User: The target is a bacterial DUF433 domain-containing protein, possibly just one domain of it.

Target sequence: MTFTRITIDPVVCTGKPCIRGLRFPVARLLGLLAAGETRESVLNDYPYLEREDIDEALRYAAFLAEDEAVELHPSVPAK

Starting minibinder, 76 residues: SEAEARRQRREVREILPKAVALIIDMLKEAEDPETIRRLDEGVDEVPKIVLGVRRDPKGALRRSRALLEAMEELAQ

The two are predicted to dock like this:
């Protein structure tokens, strides 16, 4: 499965998965949704995010449910 | 046991993406406010399951199955 909107860069967010190289971790987005924010509310509050960013973050989270339980260290090119 | 927990997490990984796909696909077409509200509840449930899967894989599996069933029913 390919995730083009999720980036892992050691110098951005300490290598955590982030949205399109932005300083916005996937975990932050998931936390907002878990707290009851809607997709539209998130897009209103963070206008630099796109609807597809949220959709892909959800797919990514669902894909990694097993991997998160056993640690994930995906490799990405630095720079 | 660790083996049981691993199987439960693997099942979550098989089930949860199916539920997410239904939610996202239905949100593209949904116009009824009640349907949209129920889909948004599903959107919020996904990260709750993911964030809890390590601590409670049995509960995460139960919630994943319930979510998929609810979304399949909504899709009919």
């Amino acid at each position: 499965m390919t995730f083009t909107r999720i980036t892992i860069d050691p110098v951005v967010c300490t290598g955590k998965p982030c949205i399109r190289g932005l300083r916005f971790p996937v975990a932050r987005l998931l936390g907002l949704l878990a707290a009851g924010e809607t997709r539209e509310s998130v897009l209103n509050d963070y206008p630099y995010l796109e609807r597809e960013d949220i959709d892909e973050a959800l797919r990514y989270a669902a894909f990694l449910a097993e991997d998160e339980a056993v640690e994930l260290h995906p490799s990405v090119p630095a720079k | 046991s660790e083996a049981e927990a691993r199987r439960q997490r693997r099942e979550v990984r098989e089930i949860l993406p199916k539920a997410v796909a239904l939610i996202i696909d239905m949100l593209k077409e949904a116009e009824d406010p009640e349907t949209i509200r129920r889909l948004d509840e599903g959107v919020d449930e996904v990260p709750k399951i993911v964030l809890g899967v390590r601590r409670d894989p049995k509960g995460a599996l139960r919630r994943s199955r319930a979510l998929l069933e609810a979304m399949e029913e909504l899709a009919q």

What is the site like?

Model: It is mostly helical, with a nonpolar patch, including target L30, L33, A34, L58, A61 and A62, alongside the charged R39, D55, R59 and E66. The binder meets it with helices 1 and 2. Every structure and outcome here is a computational prediction, not a laboratory measurement.

User: What does I24H do in the binder's helix 1?

Model: The modelled interface deteriorates. I24 rests against target D55 and R59, whereas the histidine mutant cannot be placed reliably. The starting design remains the current lead.

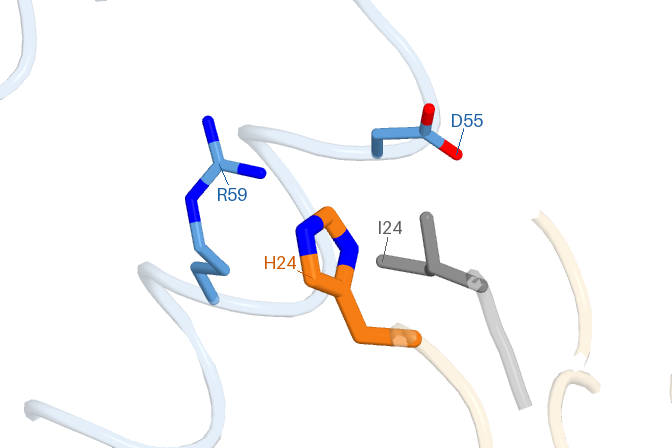
I24H beside target D55 and R59, with the old side chain gray, the new one orange and target residues blue. These views use one predicted model apiece and draw its polar contacts as dashes; only those that persist from model to model count as bonds in the text.

User: And V20E/V43W?

Model: The pair is predicted to be harmful. V20 touches target L58 and R59, and V43, in helix 2, meets target L33, R39 and L58. No dependable pose emerges; added charge or bulk could be responsible.

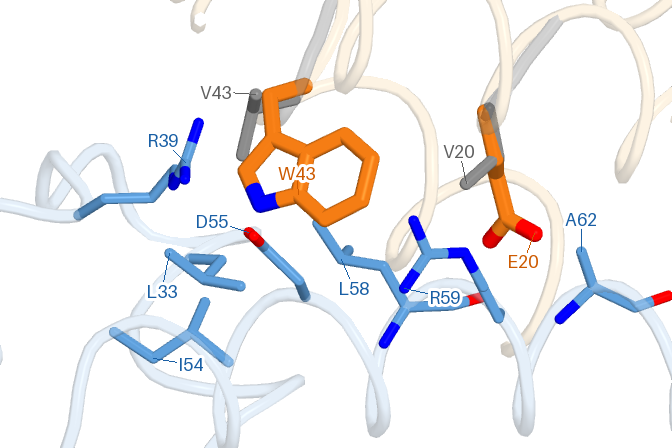
V20E/V43W laid onto the earlier pose, near target L33, R39, L58 and R59.

User: What about D44A in helix 2?

Model: Computed binding goes up sharply, making this the current lead. Aspartate lies against target L33 and G36, while alanine only grazes L33 and A34. Removing a charge beside nonpolar surface probably helps.

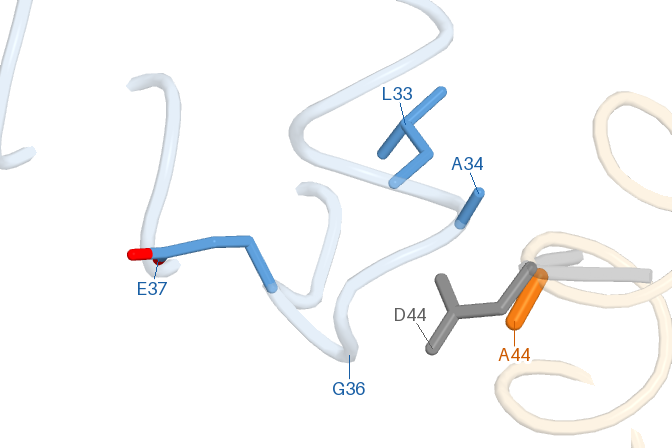
D44A with target L33, A34 and G36.

User: How does I24H fare with D44A present?

Model: It is predicted to be strongly deleterious. Histidine hydrogen-bonds to target D55 but loses isoleucine's contact with target R59, and binder D40 gains a salt bridge to target R39. These polar gains apparently cannot replace aliphatic packing.

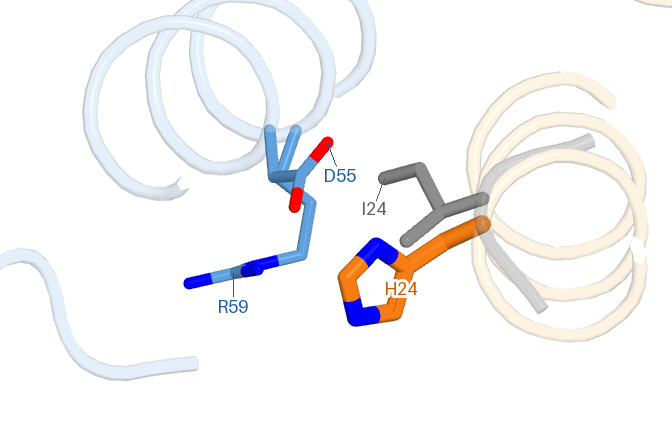
I24H next to target D55 and R59.

User: What happens with P47Y?

Model: The modelled interface deteriorates badly. This helix 2 proline nestles against target L30 and A34 in the current lead. Tyrosine leaves the pose uncertain, perhaps because its ring has no room.

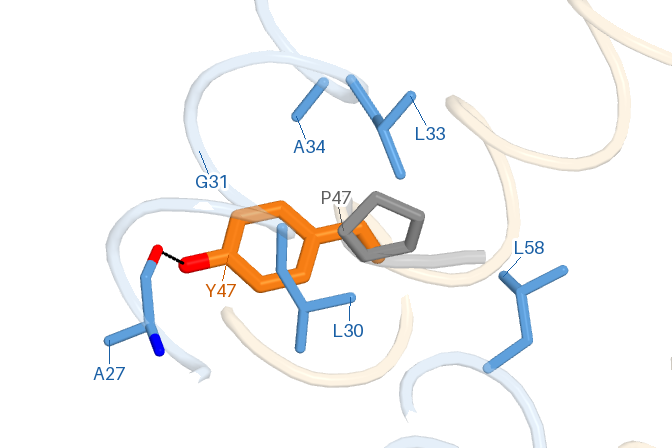
P47Y among target L30, L33 and A34.

User: And R13Y, in helix 1?

Model: It is predicted to be neutral and is not kept. In the current lead, arginine touches target F63 and A65. Tyrosine meets target A65 and E66 and hydrogen-bonds to the A65 backbone, seemingly an even trade.

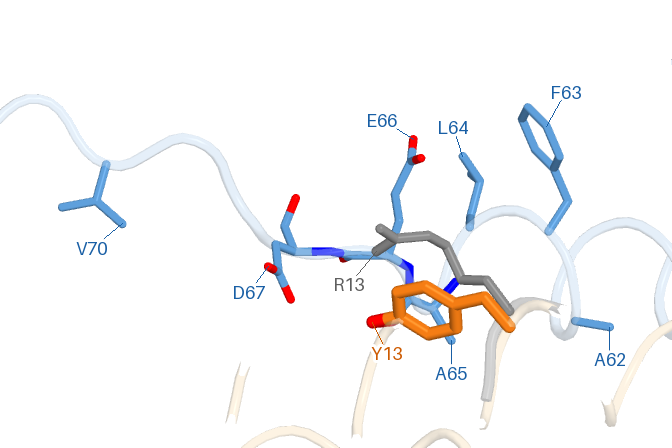
R13Y near target F63, A65 and E66.

User: What does L16F do?

Model: Computed binding drops steeply. Leucine, in helix 1, contacts target A62, and phenylalanine reaches A65 too. Meanwhile binder V20 swaps target R59 for A62, suggesting that the ring shifts how the helix sits.

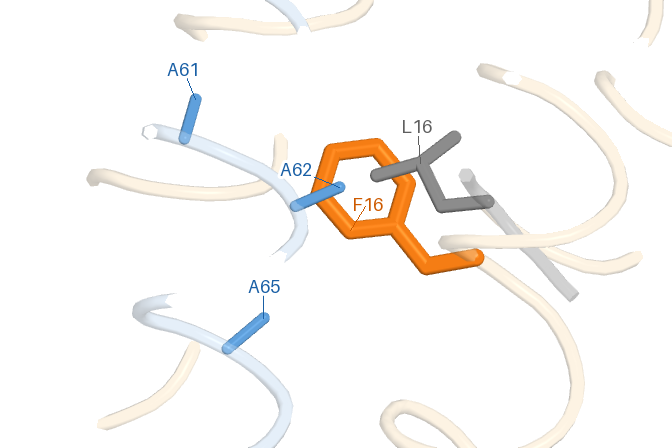
L16F with target A61, A62 and A65.

User: How about R13M/V43L?

Model: Together they are predicted to destabilize the complex greatly. R13 contacts target F63 and A65, and V43 target L33, R39 and L58, but the mutant has no trustworthy placement. Crowding at 43 is plausible, though neither substitution is isolated.

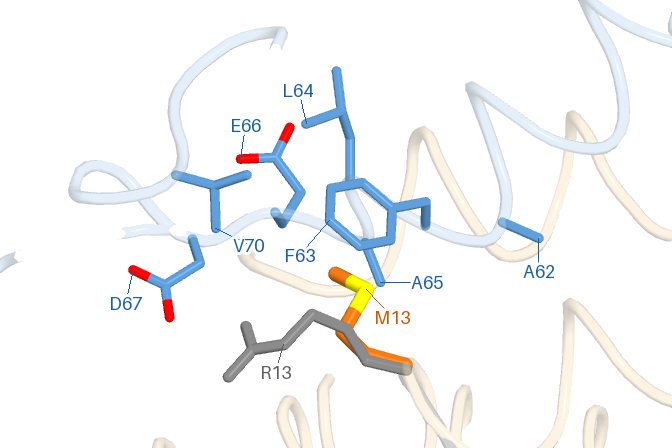
R13M from the double mutant, overlaid on the earlier pose near target F63, A65 and E66.

User: And R13L alone?

Model: Computed binding is essentially unchanged, so arginine stays. Leucine keeps the contact with target F63 and exchanges A65 for E66. A positive charge seems dispensable here.

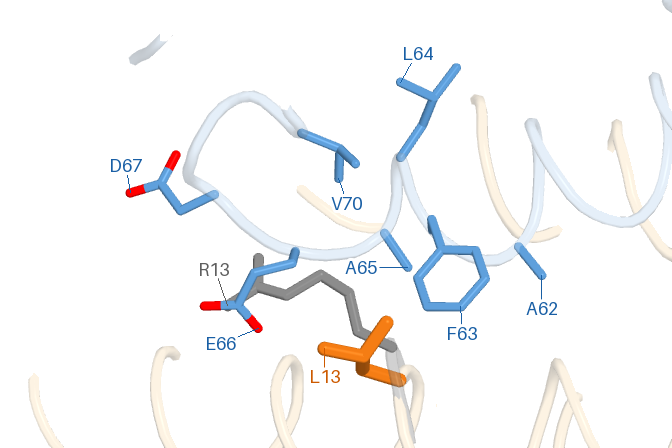
R13L beside target F63, A65 and E66.

User: What about P47L?

Model: It is predicted to be very harmful. Proline's fit against target L30 and A34 gives way to an unresolved pose. As with tyrosine, size is the likely problem.

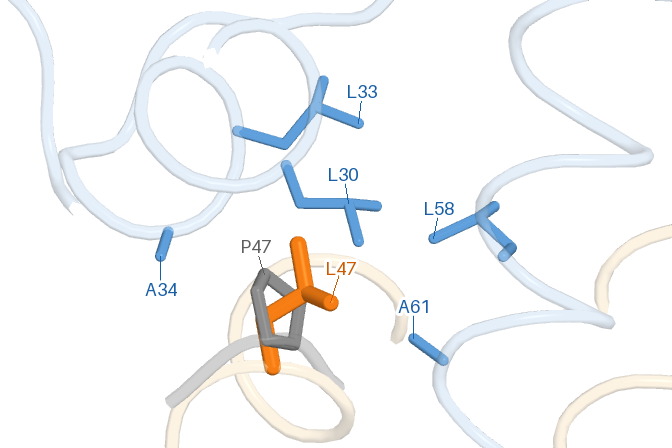
P47L near target L30, L33 and A34.

User: What does K48R do next door?

Model: The modelled interface improves, and K48R joins D44A in the current lead. Both side chains lean on target A34, but arginine also hydrogen-bonds to its backbone, which may secure helix 2.

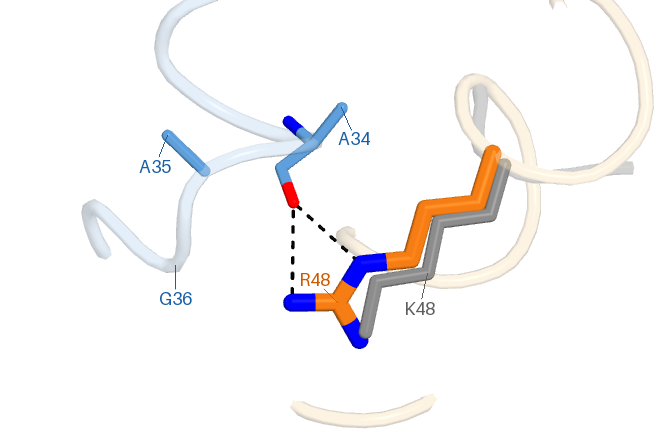
K48R with target A34, A35 and G36.

User: And A44L?

Model: It is predicted to be harmless, but alanine is retained. Leucine turns light contact with target L33 and A34 into packing against L33 and G36. Binder R54 gains a salt bridge to target E71, while binder D40 leaves target T38. This fits the idea that losing aspartate matters more than size.

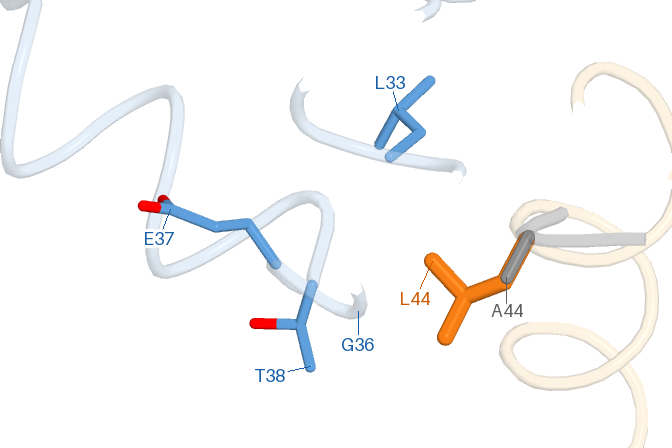
A44L beside target L33, G36 and T38.

User: How does V50F/R54I fare in helix 2?

Model: Computed binding goes down. V50 touches target A61, and phenylalanine adds L30, L64 and A65. R54 has no stable partner, while isoleucine brushes target A69. Binder D40 loses target T38, but it also does so with A44L, so the contacts leave the decline unexplained.

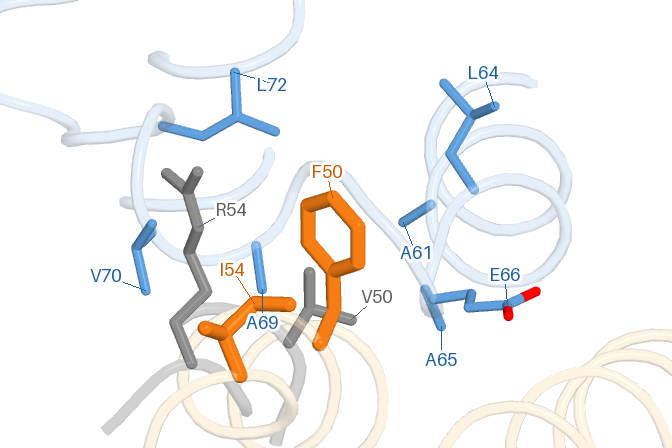
V50F/R54I with target A61, L64, A65 and A69.

User: What about I24L/P47A?

Model: The pair is predicted to be beneficial, and both enter the current lead. L24 still meets target D55 and R59, and A47 covers target L30, L33 and A34, as proline does in the preceding lead. Binder L51 gains target L30, while binder V43 loses target R39 and binder V46 loses target L58. Alanine may suit the helix better while staying small, but neither substitution can be credited alone.

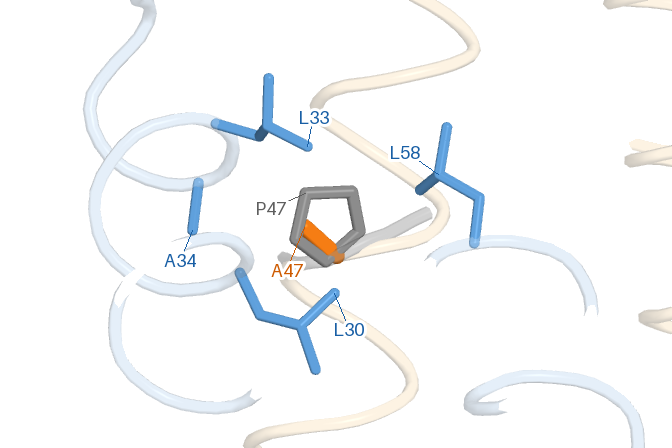
P47A from the double mutant, among target L30, L33, A34 and L58.

User: And R48P?

Model: This is predicted to destabilize the complex severely. Proline still touches target A34 but loses arginine's hydrogen bond, and it may distort helix 2. Binder V43 and V46 regain target R39 and L58 respectively, while binder D40 loses target T38.

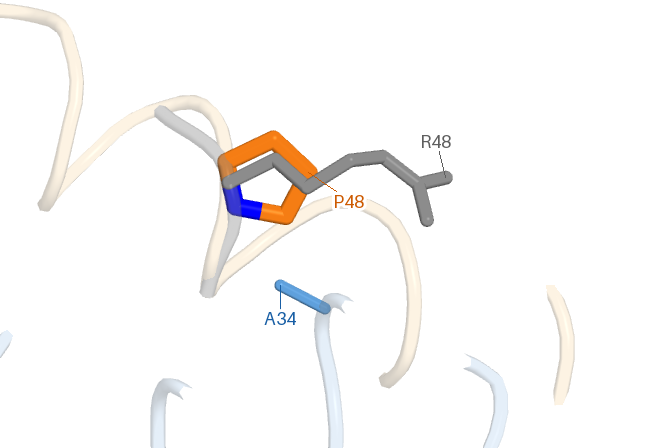
R48P next to target A34.

User: What does R55I do, further along helix 2?

Model: Computed binding falls a long way. Binder R55 has no persistent target contact, and the mutant cannot be positioned with confidence, so the contacts offer no explanation.

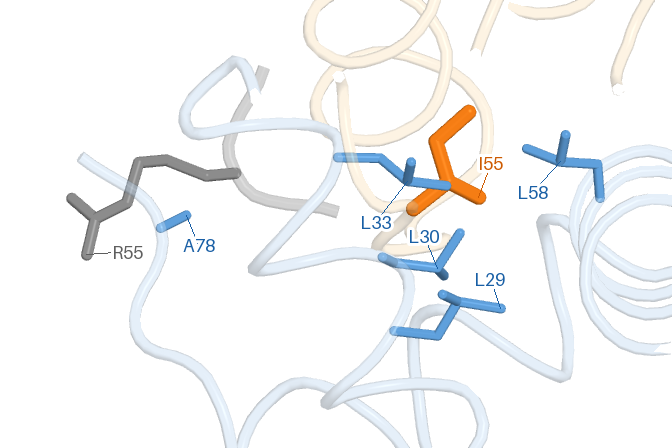
R55I superimposed on the earlier pose, with target L29, L30, L33, L58 and A78.

User: And R55K?

Model: The modelled interface holds steady, and the current lead stands. Neither side chain consistently reaches the target, although binder R13 gains a hydrogen bond to the backbone of target F63.

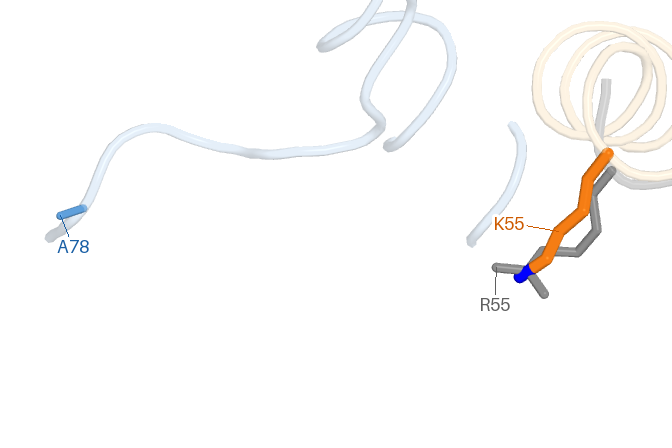
R55K with target A78.

User: How about L74I in helix 3?

Model: It is predicted to be neutral and is not adopted. Neither residue engages the target steadily. Elsewhere, binder R10 gains packing and a salt bridge with target E66, without evident benefit.

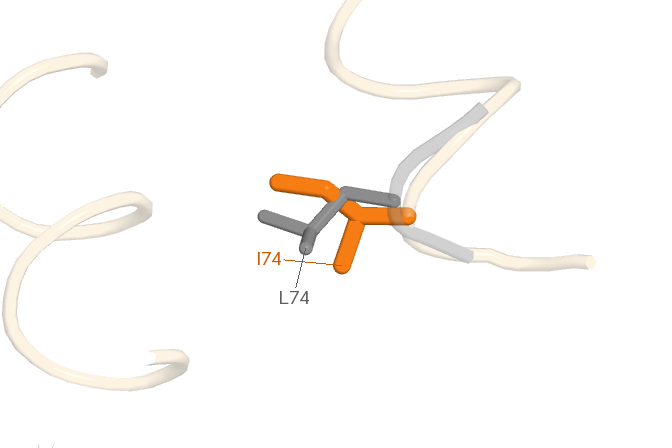
L74I, with no target residue close enough to draw.

User: What happens with R6K/R55Y?

Model: Computed binding stays about level, so neither is carried forward. Neither arginine has a lasting target contact; K6, in helix 1, just skims target D67, and Y55 finds no regular partner. Tolerance of tyrosine suggests that lost charge alone does not explain R55I.

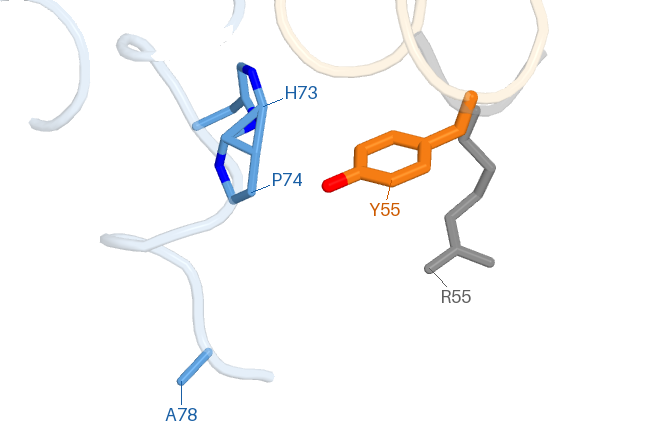
R55Y from the double mutant, with target H73, P74 and A78.

User: Which design is best overall?

Model: It is I24L/D44A/P47A/K48R, whose modelled interface is confidently placed and greatly improved over the start.

Its sequence: SEAEARRQRREVREILPKAVALILDMLKEAEDPETIRRLDEGVAEVARIVLGVRRDPKGALRRSRALLEAMEELAQ

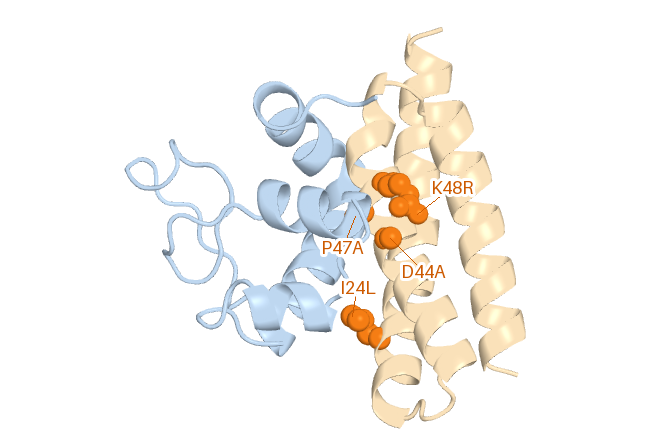
The final complex, with the target pale blue, the binder pale orange and the side chains of I24L/D44A/P47A/K48R as orange spheres.

User: What does this target want from a binder?

Model: The predictions favor compact nonpolar side chains on two helices. On helix 1, L16 and P17 cover target A62, V20 meets target L58 and R59, leucine or isoleucine at 24 lies against target D55 and R59, and L27 touches target R39. Binder R13 forms a salt bridge with target E66 in the best design, though leucine and tyrosine serve about equally in an earlier lead.

On helix 2, V43, A47, V50 and L51 cover the patch formed by target L30, L33, A34, L58 and A61. The predictions prefer a small residue at binder position 47, alanine or leucine over aspartate at 44, and arginine at 48 to reach the target's A34 backbone.

They disfavor histidine at 24, phenylalanine at 16, bulk at 47, proline at 48 and isoleucine at 55. Larger residues at 43 and 50 are also suspect, although that evidence comes only from double mutants.